Redesigning a Minibinder Against Flavodoxin

A tryptophan in a surface loop is the most distinctive residue of this site on bacterial flavodoxin. Its broad indole ring lies among loops rich in glycine, aspartate and glutamate. All structures described here are computed models, and the binding outcomes are predictions drawn from them, not measurements.

Target sequence: MVKINIIYCSGTGNTEAMANLISEGAKSAGADVQLINVSDADVDKVKNADVIVLGSPAMGDEVLEEEEMEPFVENISKEVKGKKVALFGSYGWGDGQFMRDWVERMEGYGADLIGEGLIVQDAPEGETEDQCREFGKALINS

Starting binder, 73 residues: QPPRHGPISPESRAAMMALFRRFRVLRREVKDLGEFEEGAAEIEREAAEVGADAAAPKAELRERIEKQKRKLQ

In silico complex, binder last:
Amino acid sequence: MVKINIIYCSGTGNTEAMANLISEGAKSAGADVQLINVSDADVDKVKNADVIVLGSPAMGDEVLEEEEMEPFVENISKEVKGKKVALFGSYGWGDGQFMRDWVERMEGYGADLIGEGLIVQDAPEGETEDQCREFGKALINS
Amino acid sequence: QPPRHGPISPESRAAMMALFRRFRVLRREVKDLGEFEEGAAEIEREAAEVGADAAAPKAELRERIEKQKRKLQ
């Protein structure tokens, strides 16, 4: 059974909604999924999973959430080398540049990225809910 | 459920991104409440000149400024 740790932060709840839908999709495909708020995560949560899924909202000038997720991503930079990693997040008024930068950064760390990062403007609804579930299902077949 | 963000012009987006970068520097480097308030006031004055299509990022910036003020008190 593929063990997936979804590690995320959320401000207004949009990224959390995405995390729940991704978890739902991955569980429906037979994964063992843990949803972990980044404030409760450590390096062992990266080491002990087959797939790591990281989620952050876009902040201001298209950066990761700065108080918790950014330091966490910095702290795990060596542990993601060769690890299967997927990325997701919600944005509001930007254009998703935060995710393109994040993908490049994780590739630079040597992560084995699944996909190109999933972004949703505001809250997932309708088709974007389905996209989150499908993103989760696809984690198994990476 | 909050309404979705409306469209924002490239000019307004670029202006707001620059102001958020200045806010990020201010937040990280300035720990004195008075100095922070002076820098934040300059940022807010410039944000007021950005078009009305940037209402959502202006509100976000204002909220971030107020949060930092409370943290520094």

In the starting design, target W93 touches binder H5 in the N-terminal loop, R13, M16, M17 and F20 in helix 1, and P57 and E60 in helix 3. Basic side chains on both helices face target D61, E66 and E67. Every change is made in the binder, and each variant is compared with its parent, the best design so far.

Variant 1. The changes H5→L and R13→M are made together, and the predicted outcome is a large decline in binding. In the parent, H5 lies against target G92 and W93 and hydrogen-bonds to target D122, while R13 bonds to the W93 backbone. Neither hydrophobic replacement can supply those side-chain bonds. That may explain the loss, but the variant has no reliable modeled placement to confirm it.

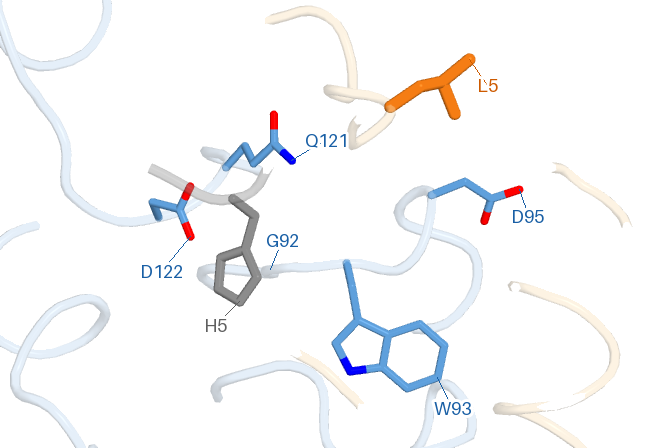
H5→L, overlaid on the parent's pose, with the old side chain gray, the new one orange, and target residues including G92, W93 and D122 blue. Only one of the repeated predictions is pictured each time, with dashes for its possible hydrogen bonds; the discussion ignores those that don't recur across predictions.

Variant 2. Benchmarked against the parent, the variant with R24→E and R64→A ranks lower for predicted binding. Binder R24 and R64 form salt bridges with target D61 and E66, respectively. The new contacts are uncertain, but reversing one charge and removing the other probably suits this acidic surface poorly.

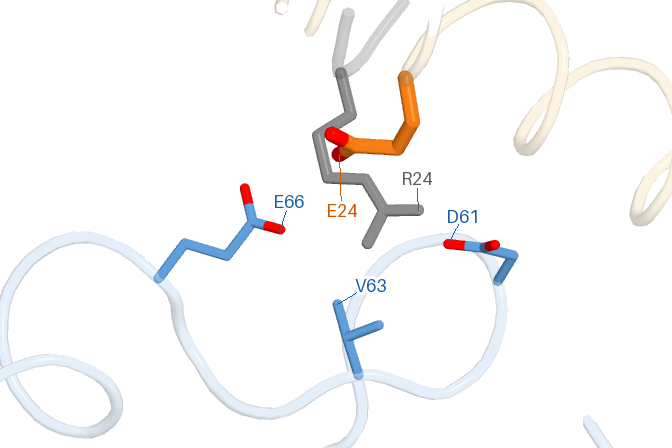
R24→E beside target D61, V63 and E66.

Variant 3. R21→D makes predicted binding weaker. The parent's arginine, on helix 1, rests against target D61. Although the aspartate cannot be placed with confidence, repulsion between neighboring carboxylates is a reasonable inference.

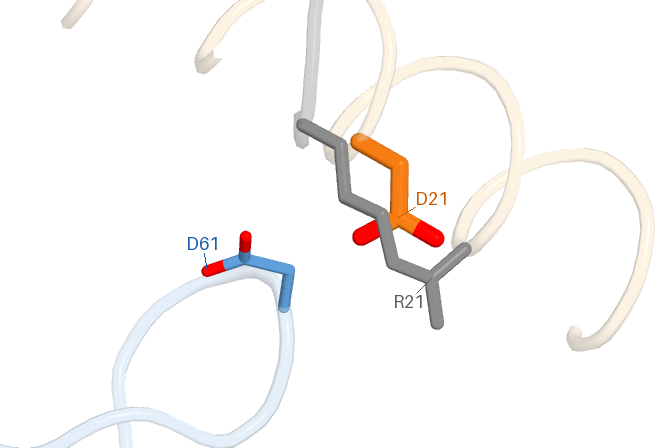
R21→D beside target D61.

Variant 4. Relative to the parent, R4→H with P57→V makes the computed interaction weaker. Binder R4 hydrogen-bonds to the backbone of target Q121 and A123 and pairs with target E125, while binder P57 touches target W93. Histidine lacks arginine's reach and usually its charge, but the variant's pose is unresolved and either change could be responsible.

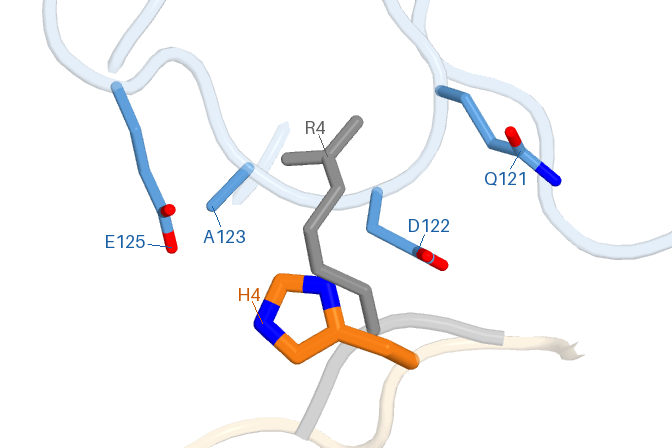
R4→H with target Q121, D122, A123 and E125.

Variant 5. Versus the parent, the variant with R13→A, M17→F and R64→Q is expected to be the stronger binder. A13 gives up the arginine's hold on target W93, and Q64 only grazes target M59, G60 and E66, without the former salt bridge. F17 meets the same target residues as the methionine, D61, E62 and W93, and its rigid ring may fit the indole better, although its contribution is not isolated.

Elsewhere, binder I8 gains contact with target W93 as binder M16 loses it, binder K71 pairs with target E67, and binder H5 loses part of its contact with target D122. All three changes pass into the new parent.

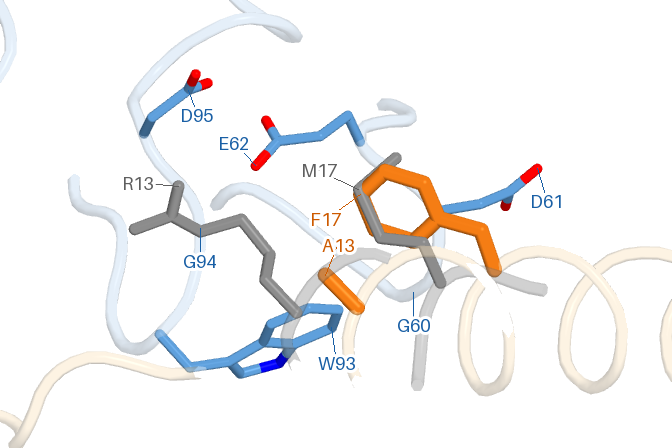
M17→F and R13→A with target D61, E62, W93 and D95.

Variant 6. The changes P3→Q and R21→K are introduced, and the outcome is a steep decline in predicted binding. P3 has no lasting contact with the target, whereas R21 in this parent forms a salt bridge with target D61. Lysine keeps the charge, so arginine's length and forked tip may matter, as may proline's stiffening of the loop. No dependable pose emerges to distinguish these ideas.

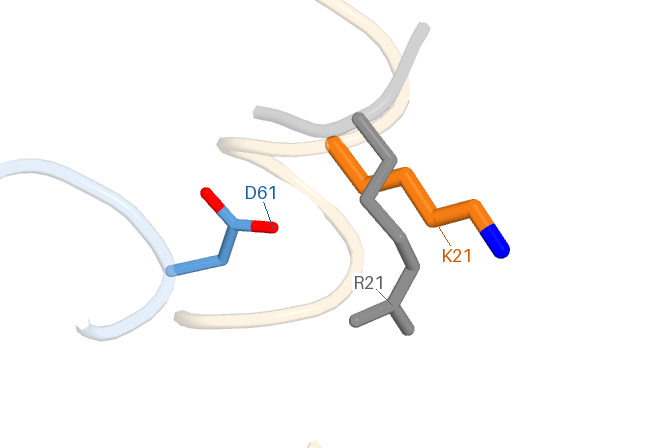
R21→K near target D61, overlaid on the parent's pose.

Variant 7. Set against the parent, the variant with P3→Y, H5→N and R24→N ranks far lower for computed binding. Besides replacing the proline, it removes the histidine ring from target G92 and W93 and the arginine that now bridges target D61 and E66. The new arrangement is uncertain, but a short, neutral asparagine seems ill suited to either role.

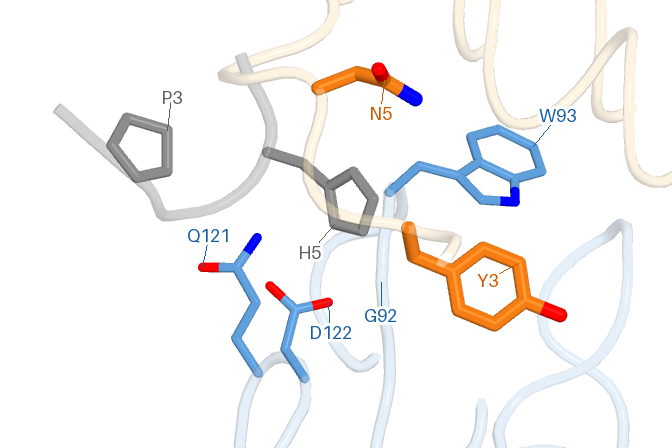
H5→N and P3→Y with target G92, W93, Q121 and D122.

Variant 8. A15→E with F17→I makes predicted binding much weaker. Both lie in helix 1, but only F17 consistently touches the target, at D61, E62 and W93. Losing the flat ring is a plausible cause, though added negative charge could contribute, and the model does not settle on a bound arrangement.

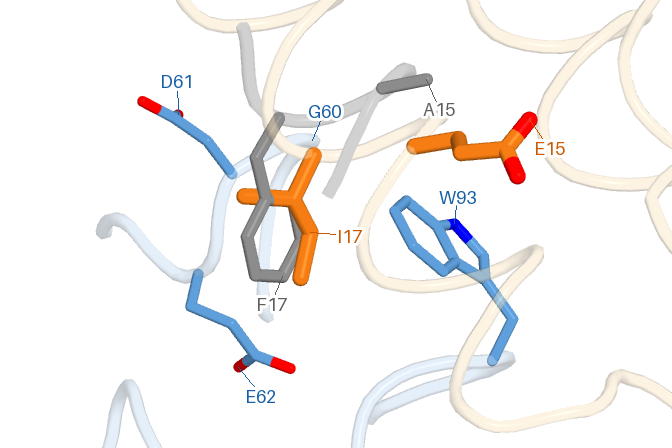
F17→I and A15→E with target G60, D61, E62 and W93.

Variant 9. Relative to the parent, R4→Y, A56→M and E60→L together make the modeled interaction far weaker. In this parent R4 simply leans on target Q121, and A56 brushes target W93. E60 hydrogen-bonds to both target W93 and the backbone of target G60, which a leucine side chain cannot do. That loss is a likely contributor, though the variant's contacts are undetermined.

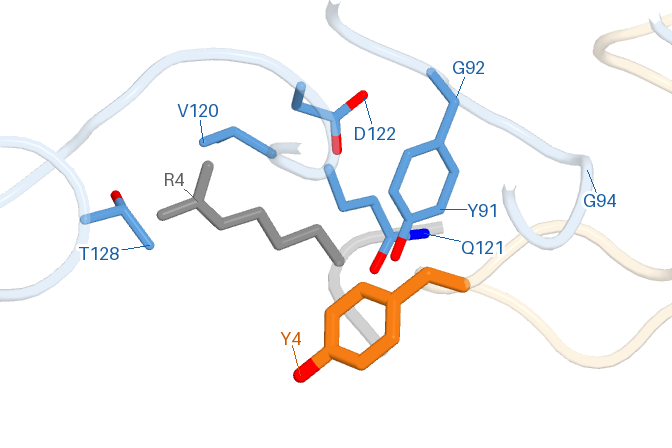
R4→Y near target G92, V120, Q121 and D122, overlaid on the parent's pose.

Variant 10. Versus the parent, the variant with I8→V and E60→D is predicted to be a much weaker binder. Each change preserves chemical character while removing one carbon. Valine may fall short of target W93, or aspartate may fail to reach the glutamate's hydrogen-bond partners. Without a trustworthy pose, both remain conjectures.

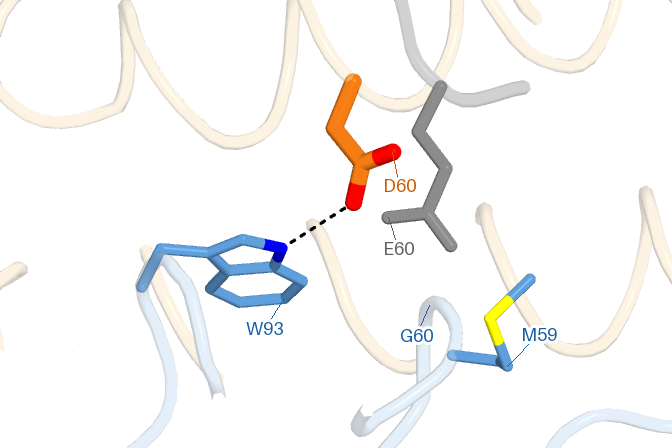
E60→D with target M59, G60 and W93.

Variant 11. The changes F17→Y and K67→Y are made, and predicted binding is about the same. Y17 keeps the contacts with target D61, E62 and W93, suggesting that either aromatic ring can serve. Y67 still touches target E67 without the salt bridge, and binder R21 gains packing against target D61. The effects may be small or may cancel, and the parent is retained.

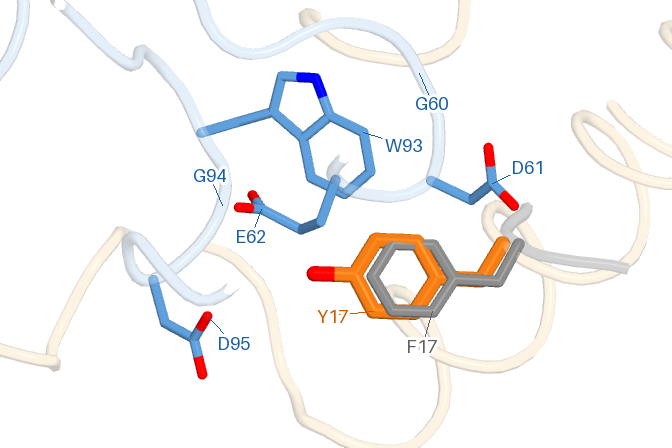
F17→Y with target D61, E62, W93 and D95.

Variant 12. Benchmarked against the parent, the variant with R4→I and R21→M ranks far lower for predicted binding. R4 touches target Q121, and R21 makes a salt bridge to target D61 that neutral methionine cannot form. The pose is unclear, but removing two positive charges plausibly reduces attraction to the acidic target.

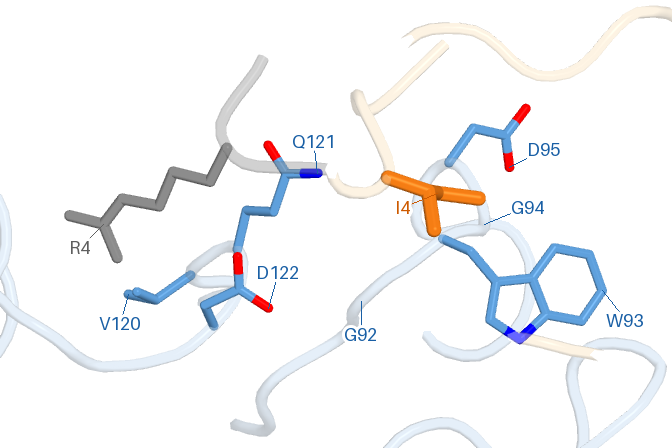
R4→I near target W93, Q121 and D122, overlaid on the parent's pose.

Variant 13. R4→Y with E60→Q makes computed binding much weaker. Y4 loses contact with target Q121. Q60 keeps the bond to the target G60 backbone and lies against target M59 and W93, but no longer hydrogen-bonds to the tryptophan. Binder H5 also comes away from target G92 and W93. A carboxylate may be the better partner for the indole NH, although the loop change could matter as well.

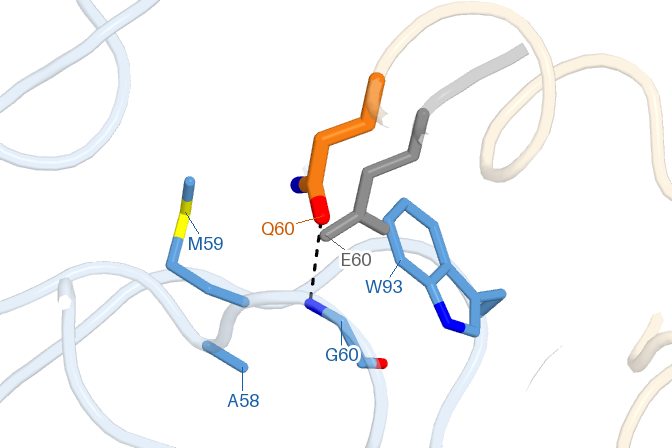
E60→Q with target A58, M59, G60 and W93.

Variant 14. Relative to the parent, R21→V with E60→Q makes the predicted interaction far weaker. Valine cannot continue the salt bridge to target D61, and glutamine may again forfeit the bond to target W93. This reading rests on the parent and the previous variant, since no convincing complex is obtained here.

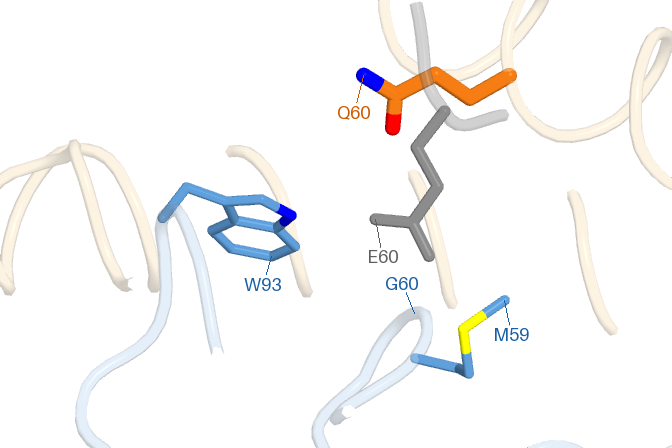
E60→Q near target M59, G60 and W93, overlaid on the parent's pose.

Variant 15. Versus the parent, the variant with Q1→N and P57→A is expected to bind more strongly. N1 hydrogen-bonds to target E125, whereas Q1 has no stable partner. A57 preserves the proline's contact with target W93, and alanine may sit more comfortably in helix 3. The gain cannot be assigned to either change alone, and both are carried forward.

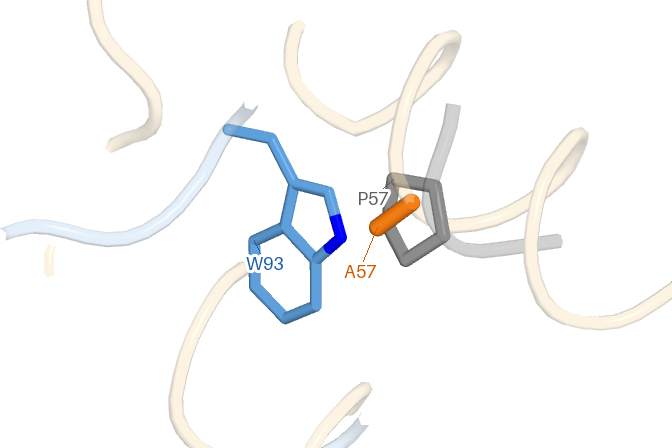
P57→A beside target W93.

Variant 16. The single change A13→K is made, and the outcome is an improvement in predicted binding. Alanine only skims target W93, while lysine reaches from helix 1 to form a salt bridge with target D95. That pairing probably explains the gain. The starting arginine here contacts W93 instead, so placement of the charge seems to matter. K13 joins the parent.

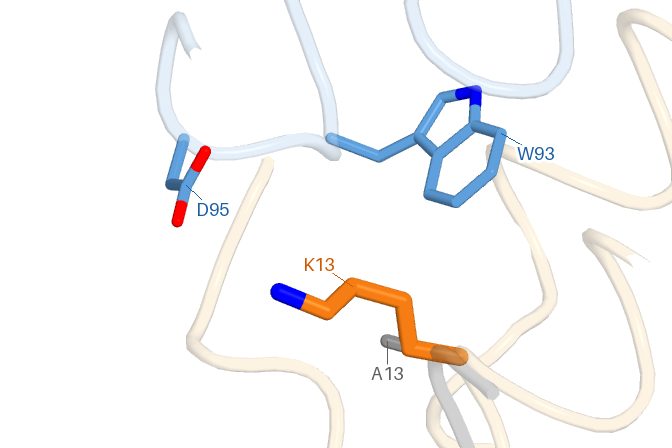
A13→K with target W93 and D95.

Variant 17. Compared with the parent, the F17→I variant ranks far lower for predicted binding. Isoleucine still touches target E62 and W93 but loses target D61. Binder F20 also leaves D61, and binder R21 and R24 shift their salt bridges from D61 to E62. The aromatic ring therefore appears to keep helix 1 aligned with this target loop, and its loss could also account for variant 8.

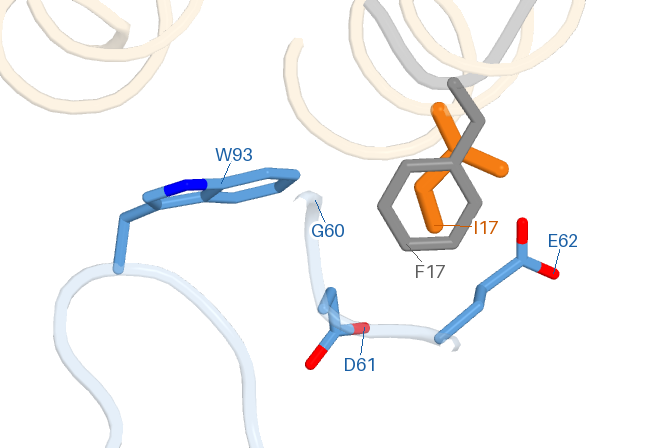
F17→I with target G60, D61, E62 and W93.

The best design overall is variant 16, which is predicted to bind far better than the start and has a confidently modeled interface. Its net changes are Q1→N, R13→K, M17→F, P57→A and R64→Q.

Final sequence: NPPRHGPISPESKAAMFALFRRFRVLRREVKDLGEFEEGAAEIEREAAEVGADAAAAKAELREQIEKQKRKLQ

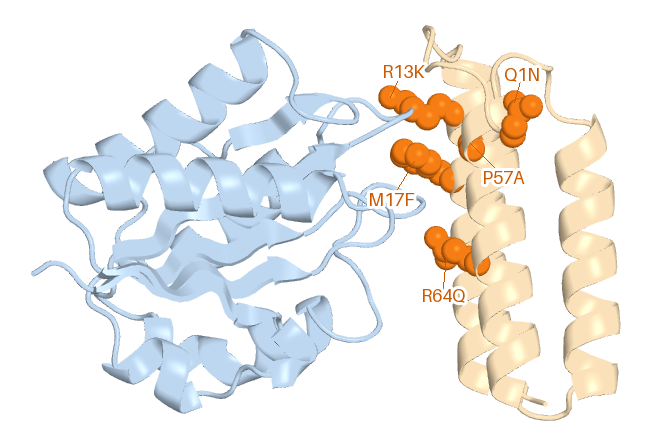
The final complex, with the target pale blue, the binder pale orange, and side chains that differ from the start as orange spheres.

The predictions favor a binder that encloses target W93, here with H5, I8, F17, F20, A56 and A57. The clearest preference is for an aromatic ring at binder position 17, phenylalanine or perhaps tyrosine. Glutamate at binder position 60, bonding to target G60 and W93, also appears favored, although every replacement comes with other changes. Around this center, long basic side chains meet the acidic loops: binder K13 pairs with target D95, binder R21 and R24 with target D61, binder R24 and R27 with target E66, and binder K67 and K71 with target E67, though the K67 bridge may be dispensable. The models argue against isoleucine at binder position 17 and aspartate at 21 and, less directly, against replacing H5, giving up arginine at 21 or 24, or shortening or neutralizing E60.